The target is a bacterial tetrahydromethanopterin synthesis protein.

Target sequence: MIHETVITTASSDGHPHVAPMGVRFEHGLAILAPFKPSKTLDNILETQAAVINFTTDVRIFAGCVTGAQRDWPTRAASRVGSVRLQQSLAHTELLLDHMTDDPQRPVLHMRCVHSEMHAPFGGFNRAQAAVVEGAILVSRLFMLPADKVDREMAYLQIAIDKTAGPDELAAWQWITAAVERFRATGTASESGKSSAPASSHAGTT

Starting nanobody, numbered sequentially along the chain: QVQLQESGGGLVQAGGSLRLSCAASGNIFEFDIMGWYRQAPGKEREFVAAINGDRETGYADSVKGRFTISRDNAKNTVYLQMNSLKPEDTAVYYCASLILGYWGQGTQVTVSS

A model of the two together, with the target as the first chain:
């Protein structure tokens, strides 16, 4: 079972890094598999520490994946030399136990050394799930036909329309803007790349 | 604010190889889709290859098996290894940040018969 979480780390200089990441638990260890190179991996190798943040604030997922908002408020962890999200439902503080190294994707086995609950889980929300799925779609846009993306986005929009609050709407707007930006970049290479520099060129614009 | 600069283009004989580099002026966004596009004279810019933060890759059918994209976020660099080059590969090659929407200035690749 893979948990969709937010991993926070810090450099030895104390600079925080916030990254959505899947986590699984096996034999009492948390399993993280960041790609090489990554800031999350570098920070864990440097400090031996990370924090799992359990949250329903899907703005963090959408903001990080789309680049719309990458910096999120953090505070010092209580037991490890790292940071946690300032706002989360719960967090778990980790220390590196061992690593299975790999040229592209090492597997980090982390001990859970402290856990704390901050707020209750309020129940499933379909708009929150739709934002998470939308973020995954954004990461794979180059592999998918445009009409398939349109059908998937239209399906996800139903959950947004019916169950979103303000935070889910803000996250969804970042997802839709990223899809539009990706298409504009690809379309510009196909239809507008030669006629729409910053000049006042009188093309079909 | 990241600027993209392509290098490694040039003149090569058919069947030869080139490695293009795309240097970013700052940290490459780890969740971005980094891509290569090309434009031949009188033609539209076309997709060549892309790679995401999870190292999933995609290629145009015309380059599959000959071209390999890679990224090194620690070096802020994206690479395109081009093998078995054909005259049809002659173009200006552009690096792009597809989620953030930035383009490089391009590097010329010319493949002589």
């Amino acid at each position: 079972m893979i948990h969709e979480t937010v991993i926070t780390t810090a450099s030895s200089d104390g600079h925080p890094h916030v990254a959505p990441m899947g986590v699984r638990f096996e034999h009492g260890l948390a399993i993280l598999a960041p790609f090489k190179p990554s800031k999350t991996l570098d920070n864990i190798l440097e400090t031996q520490a990370a924090v799992i943040n359990f949250t329903t604030d899907v703005r963090i997922f959408a903001g990080c994946v789309t680049g719309a908002q990458r910096d999120w408020p953090t505070r010092a962890a209580s037991r490890v030399g790292s940071v946690r999200l300032q706002q989360s439902l719960a967090h778990t503080e980790l220390l590196l136990d061992h690593m299975t190294d790999d040229p592209q994707r090492p597997v980090l086995h982390m001990r859970c050394v402290h856990s704390e609950m901050h707020a209750p889980f309020g129940g499933f929300n379909r708009a929150q799930a739709a934002v998470v799925e939308g973020a995954i779609l954004v990461s794979r846009l180059f592999m998918l036909p445009a009409d398939k993306v349109d059908r998937e986005m239209a399906y996800l929009q139903i959950a947004i329309d019916k169950t979103a609050g303000p935070d889910e709407l803000a996250a969804w707007q970042w997802i839709t803007a990223a899809v539009e930006r990706f298409r504009a970049t690809g379309t510009a290479s196909e239809s507008g790349k030669s006629s729409a520099p910053a000049s006042s060129h009188a093309g079909t614009t | 604010q990241v600027q993209l600069q392509e290098s490694g283009g040039g003149l090569v004989q058919a069947g030869g190889s080139l490695r293009l580099s795309c240097a970013a002026s700052g940290n490459i966004f780890e969740f971005d889709i980094m891509g290569w596009y090309r434009q031949a004279p009188g033609k539209e810019r076309e997709f060549v290859a892309a790679i995401n933060g999870d190292r999933e890759t995609g290629y145009a059918d015309s380059v599959k098996g000959r071209f390999t994209i890679s990224r090194d976020n620690a070096k802020n660099t994206v690479y395109l290894q081009m093998n078995s080059l054909k005259p049809e590969d002659t173009a200006v090659y552009y690096c792009a940040s597809l989620i953030l929407g930035y383009w490089g200035q391009g590097t010329q690749v010319t493949v002589s018969s």

All structures and outcomes here are computed, with each verdict resting on a predicted interface score rather than an experiment.

## Round 1

With Gly53Tyr + Asp54Phe + Gly101Arg, the nanobody ranks about level with the starting design, which remains the incumbent. In CDR2, Tyr53 rests against target Phe35, which glycine only grazed, while position 54 moves from Phe35 to target Ile136. CDR3's Arg101 reaches target Arg181. The binder also loses contacts with target Thr66, Phe182 and Thr185, so gains and losses may cancel.

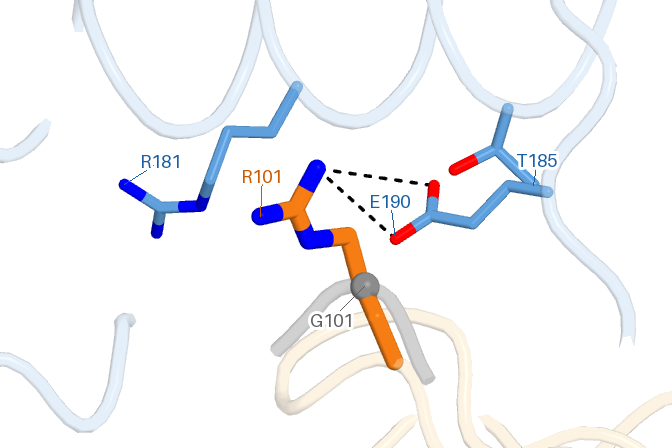
Gly101Arg near target Arg181, Thr185 and Glu190, with the old side chain gray, the new one orange and target residues blue. Here and below, any dashes link polar atoms that lie close in one sampled model; the description keeps to bonds found in a majority of the models.

## Round 2

Ala50Pro + Leu98Ser + Ile99Val ranks far lower, and no reliable complex emerges. In the incumbent, CDR2's Ala50 meets target Phe142, Leu98 covers target Phe182 and Thr185, and Ile99 lies against target Thr66. Shrinking both CDR3 side chains probably removes useful nonpolar surface, though proline could also distort the strand at 50.

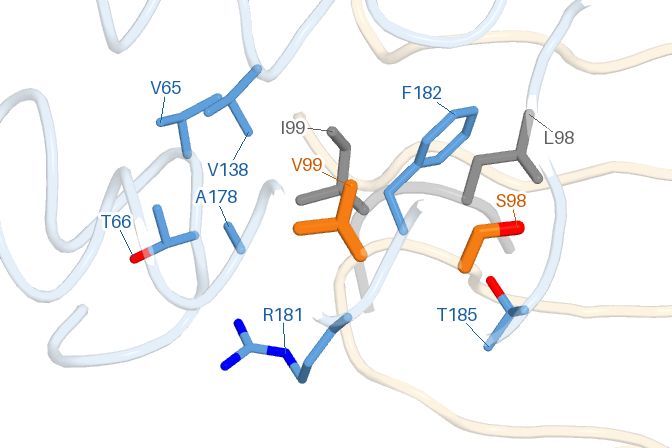
Ile99Val and Leu98Ser with target Thr66, Arg181, Phe182 and Thr185.

## Round 3

Phe29Glu + Asp54Val + Leu98Gly is predicted to bind much worse, with its placement uncertain. CDR1's Phe29 lay across target Cys64 through Gly67 and Arg70. The variant puts a charge there, changes the contact with target Phe35 and removes the side chain facing target Phe182. Any of these could be responsible.

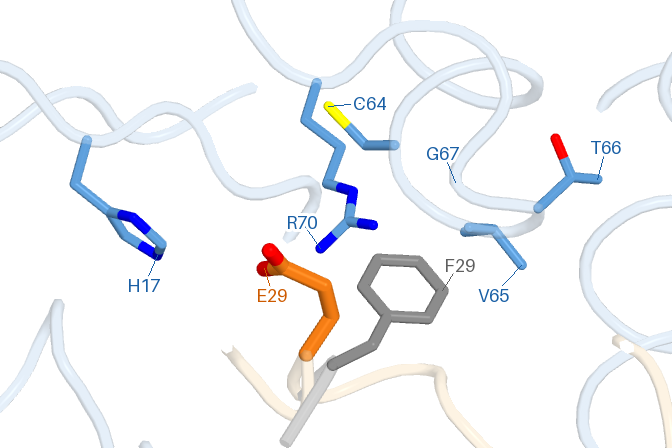
Phe29Glu laid onto the incumbent's pose, near target Cys64, Val65 and Arg70.

## Round 4

Asp54Met + Leu98Arg + Ile99Trp leaves the ranking essentially unchanged and is not retained. Met54 keeps the contact with target Phe35. Arg98 still lies along target Phe182, adding hydrogen bonds to its backbone and to Thr185, and a salt bridge to Glu190. Trp99 reaches target Val138, Ala178 and Phe182 but gives up Ile99's Thr66 contact and backbone bond to Arg181. This patch appears to accept long or bulky side chains, without net benefit.

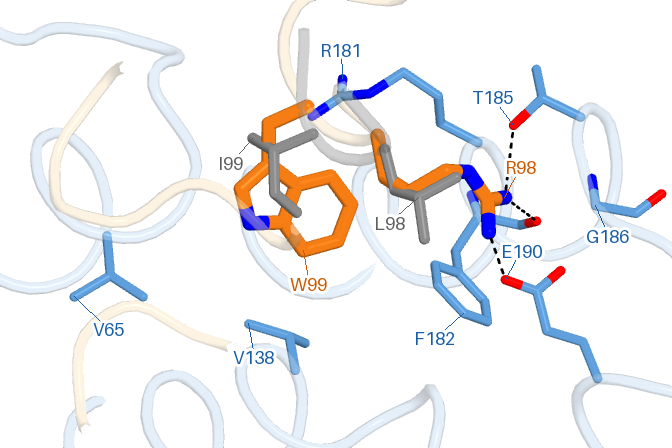
Ile99Trp and Leu98Arg near target Val138, Phe182, Thr185 and Glu190, with the old binder laid onto the new pose.

## Round 5

The modelled interface deteriorates sharply with Glu30Arg + Asp54Ser + Leu98Val, leaving no dependable binding mode. CDR1's Glu30 had hydrogen-bonded to target His17, and arginine reverses its charge. Valine may also be too short to cover target Phe182, while the effect of serine beside target Phe35 cannot be separated out.

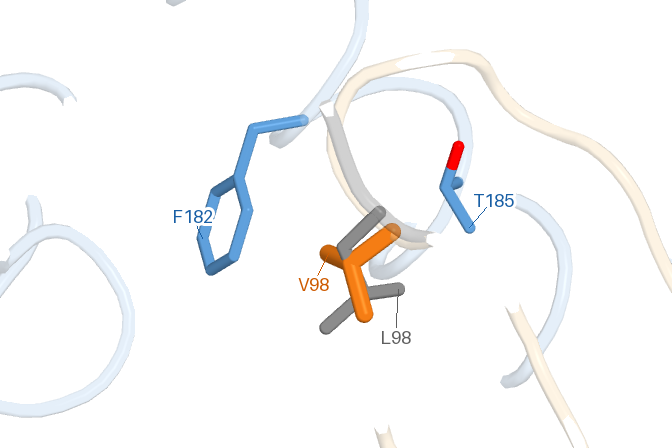
Leu98Val laid onto the incumbent's pose, beside target Phe182 and Thr185.

## Round 6

Asn52Phe + Gly58Lys, both in CDR2, is far inferior by the score. Phe52 touches target Phe142 and Met143 but cannot make asparagine's hydrogen bond to the target Ser139 backbone. Lys58 lies against Phe142 and bonds to its backbone, where glycine hardly reached. The binder repositions, and its Phe29 loses target Val65, Thr66 and Gly67, suggesting that added bulk here costs contact elsewhere.

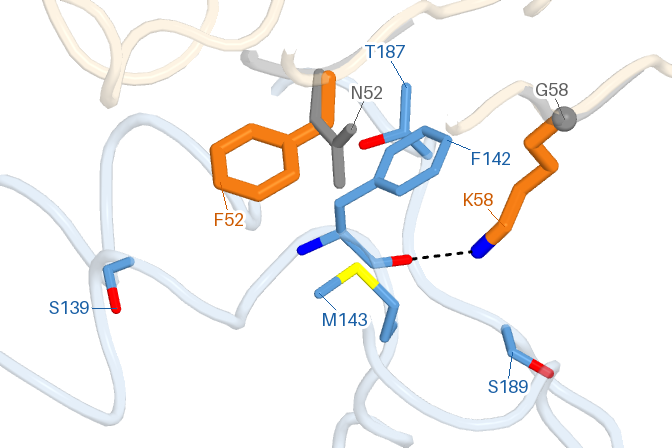
Asn52Phe and Gly58Lys near target Ser139, Phe142 and Met143, with the old binder laid onto the new pose.

## Round 7

For Ala50Thr + Arg55Ser, the ranking falls a long way and the model cannot settle on a complex. CDR2's Arg55 lay against target Phe35 and bonded to the Lys36 backbone, a reach serine lacks. Branched threonine may also crowd target Phe142 where alanine fitted.

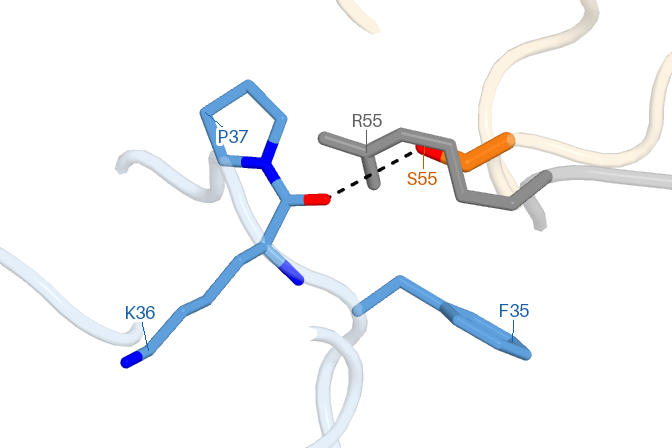
Arg55Ser beside target Phe35, Lys36 and Pro37.

## Round 8

Ile28Leu + Ile51Leu + Asp54Glu ranks higher and becomes the incumbent. Glu54 retains the contact with target Phe35 and adds a salt bridge to target Arg140, plausibly because it reaches further than aspartate. Leu51 only brushes target Phe142, and position 28 has no consistent contact before or after. The binder resettles, bringing framework Phe47, Arg71 and Asn73 to target Phe142, Pro37 and Pro103 respectively. The salt bridge is an attractive explanation, but it is not tested alone.

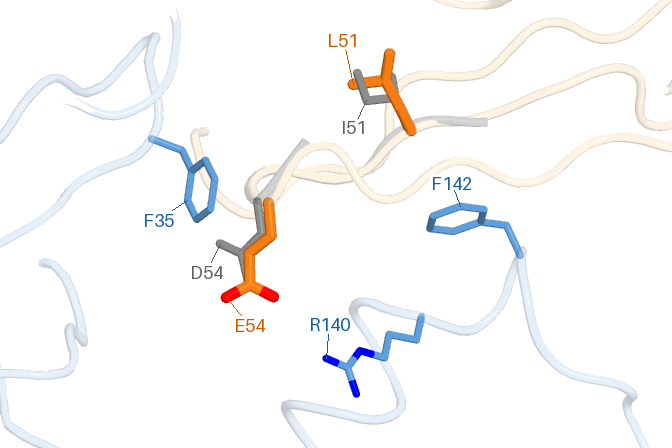
Asp54Glu and Ile51Leu with target Phe35, Arg140 and Phe142.

## Round 9

Phe29Tyr + Glu30Ile + Leu51Ile ranks far below the new incumbent. Tyr29 keeps target Gly67 and Arg70 and adds a hydrogen bond to the Cys64 backbone, while position 51 stays marginal. Ile30 gives up the bond to target His17 for a faint touch on Phe35. That lost polar partner is a plausible cause, although binder Arg71 also leaves target Pro37.

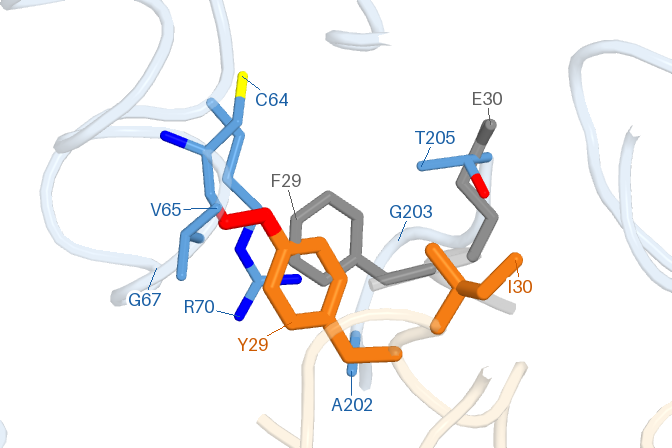
Phe29Tyr and Glu30Ile, with target Cys64, Val65, Gly67 and Arg70.

## Round 10

Gly58Lys on its own is predicted to bind worse. Lysine again lies against target Phe142 and bonds to its backbone, but framework Phe47 loses that ring. Displacing the aromatic contact may outweigh the new bond and the contacts gained with target Thr66, Val138 and Phe182.

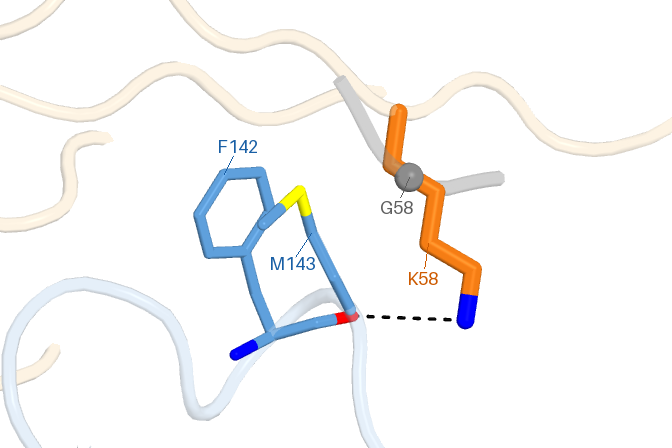
Gly58Lys next to target Phe142 and Met143.

## Round 11

Ala50Ile + Glu54Trp is greatly inferior by the score and yields no trustworthy docking. Tryptophan cannot form Glu54's salt bridge to target Arg140, and isoleucine adds bulk against target Phe142. Every replacement of Ala50 so far accompanies a collapse, hinting at tight space, though none is isolated.

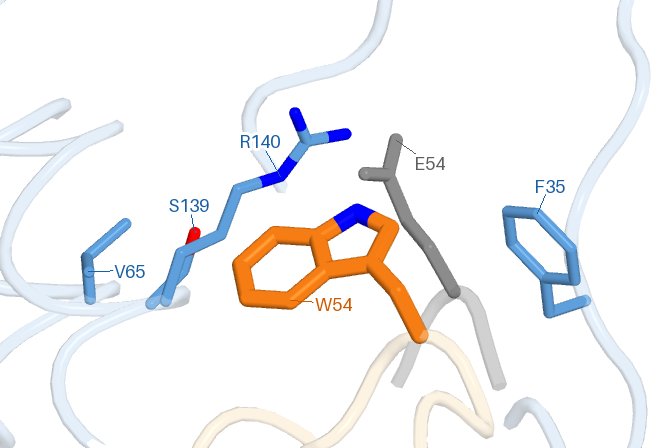
Glu54Trp among target Phe35, Val65, Ser139 and Arg140.

## Round 12

Thr57Leu alone makes the modelled interface deteriorate severely, with no convincing placement. CDR2's Thr57 only skimmed target Phe142 and Met143, so its contacts do not explain the loss. It may instead support the loop's shape.

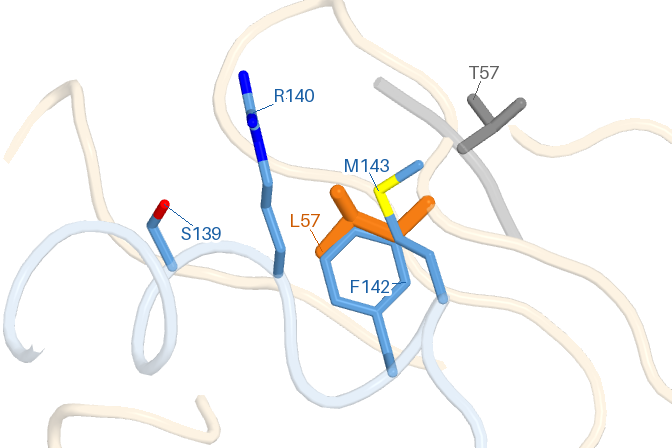
Thr57Leu laid onto the incumbent's pose, near target Phe142 and Met143.

## Round 13

Thr57Pro ranks lower than the incumbent. Proline still grazes target Phe142, but binder Phe47 and Asn52 lose that ring, and binder Ile33 loses target Ser139. Both substitutions at 57 are consistent with threonine helping to position its neighbours.

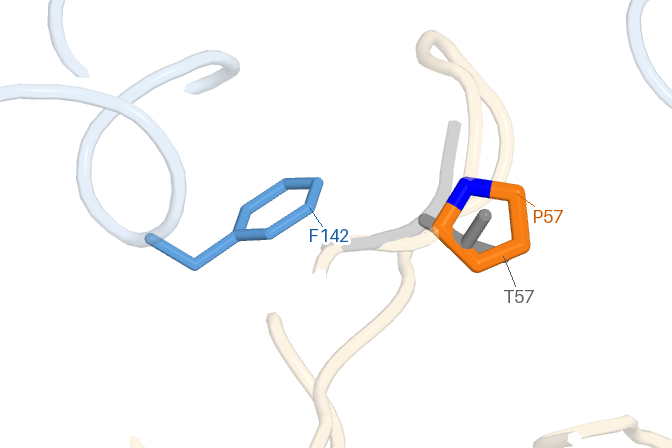
Thr57Pro beside target Phe142, with the old binder laid onto the new pose.

## Round 14

The modelled interface improves with Ile33Pro, which is carried forward. This CDR1 position touches target Ser139 and Phe142 both before and after. The changes lie nearby: binder Phe29 gains target His17, and Glu30 gains Ser38 and a hydrogen bond to Thr40. Proline restricts the backbone, so it may hold CDR1 in a more suitable shape.

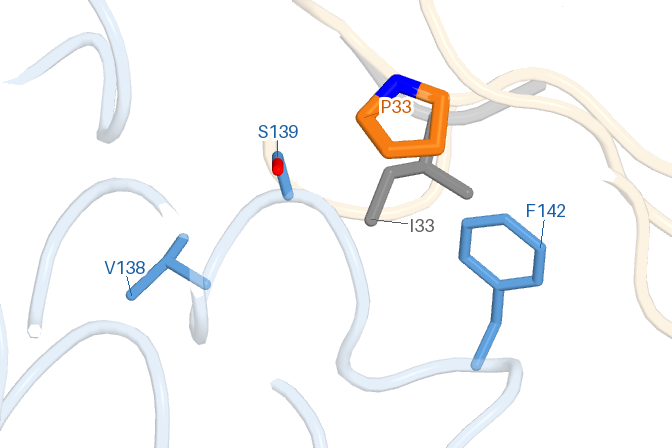
Ile33Pro with target Val138, Ser139 and Phe142.

## Round 15

Phe29Asn + Gly53Tyr is predicted to bind better and takes over as the incumbent. Asn29 trades the ring's contacts with target His17 and Cys64 for hydrogen bonds to the Cys64 and Val65 backbone, while staying against Arg70. Tyr53 lies on target Phe35, which glycine scarcely met, and bonds to its backbone. Binder Asn27 gains a bond to Arg70, while Glu30 loses Ser38 and Thr40. A small amide seems well suited to the exposed backbone, but either substitution could supply the gain.

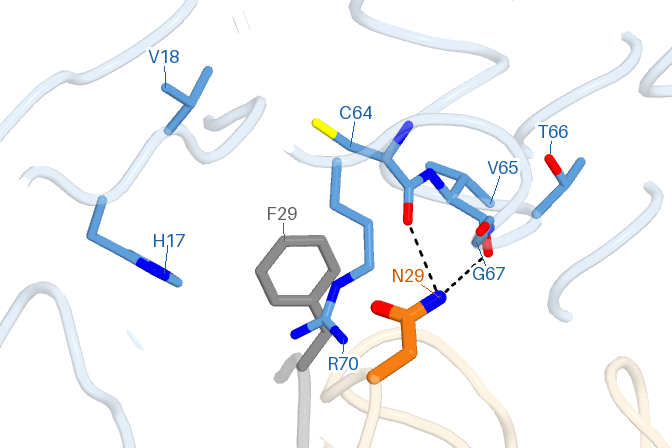
Phe29Asn near target His17, Cys64, Val65 and Arg70.

## Round 16

Leu28Ile makes no appreciable difference to the ranking, so leucine stays. Both residues bond to target Arg70 through their backbone, which likely explains why the side chain's branching matters little.

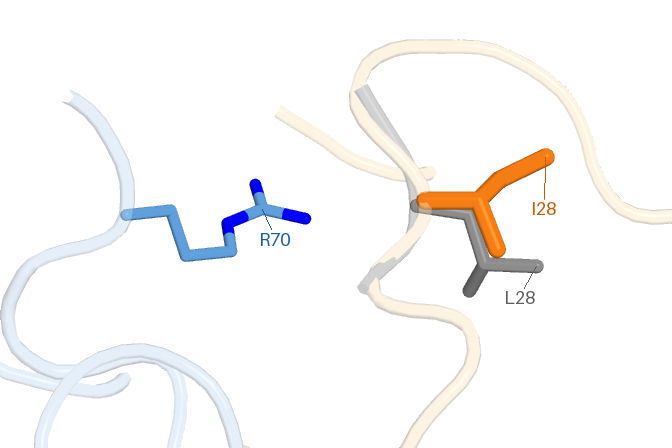
Leu28Ile beside target Arg70.

## Round 17

Tyr53Trp + Glu54Ile ranks much lower. Both residues still touch target Phe35, and tryptophan also reaches target Gly203 and Thr204, but Tyr53's bond to the Phe35 backbone disappears. Binder Ile99 loses its backbone bond to target Arg181, and Asn73 no longer rests on target Pro103. Extra nonpolar surface apparently does not replace these interactions.

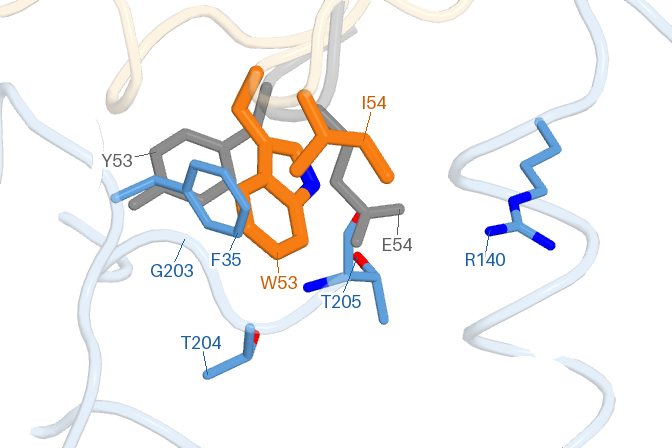
Tyr53Trp and Glu54Ile near target Phe35, Arg140, Gly203 and Thr204, with the old binder laid onto the new pose.

## Round 18

Tyr53Phe + Glu56Pro + Leu98Gln is predicted to bind far worse, and its position on the target is unresolved. Phenylalanine lacks the hydroxyl that probably bonds to the target Phe35 backbone. Proline removes Glu56's salt bridge to target Arg140 and may disturb its Met143 contact. Glutamine puts a polar group against target Phe142 and Phe182. The three effects cannot be disentangled.

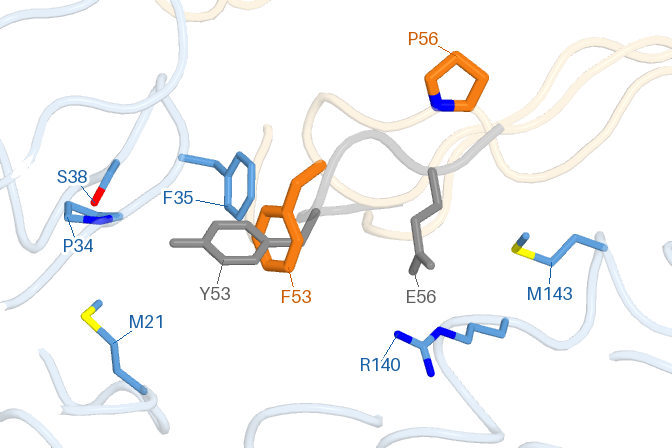
Tyr53Phe and Glu56Pro laid onto the incumbent's pose, near target Phe35, Arg140 and Met143.

## What the target favors

The best design is the round 15 incumbent, carrying Ile28Leu + Phe29Asn + Ile33Pro + Ile51Leu + Gly53Tyr + Asp54Glu. It ranks far higher than the start, and its interface is predicted with confidence.

Final sequence: QVQLQESGGGLVQAGGSLRLSCAASGNLNEFDPMGWYRQAPGKEREFVAALNYERETGYADSVKGRFTISRDNAKNTVYLQMNSLKPEDTAVYYCASLILGYWGQGTQVTVSS

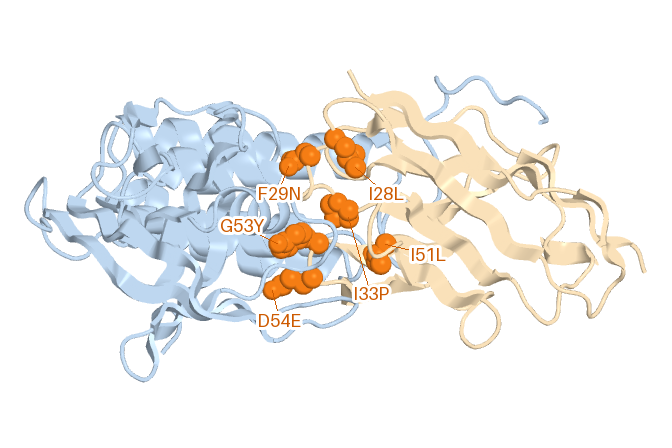
The final complex, with the target pale blue, the binder pale orange and side chains that differ from the start as orange spheres.

The predictions favor a polar CDR1 edge: Asn27 bonding to target Arg70, Asn29 to the Cys64 and Val65 backbone, and Glu30 to His17. Beside them, binder Phe31 supplies an aromatic contact with target Ala19, Pro20, Cys64 and Val65.

Around target Phe142, they favor a close fit from binder Pro33, Phe47, Ala50, Asn52 and Leu98, with Asn52 also bonding to the target Ser139 backbone. Pro33 is the only gain isolated to one substitution. In CDR3, nonpolar Leu98 and Ile99 cover target Phe182, Thr66 and Val138, while the loop's backbone bonds to Arg181.

Near target Phe35, the favored side chains combine length with polar ends: Tyr53 bonding to its backbone, Glu54 lying against it, and Arg55 reaching the Lys36 backbone. In the final model, the salt bridge to target Arg140 comes from Glu56 and no longer from Glu54.

The predictions argue most directly against leucine or proline at binder position 57 and lysine at 58. Enlarging Ala50, shortening Leu98, and removing the polar groups at 30, 52, 53 or 56 also look unfavorable, though that evidence comes only from combined substitutions.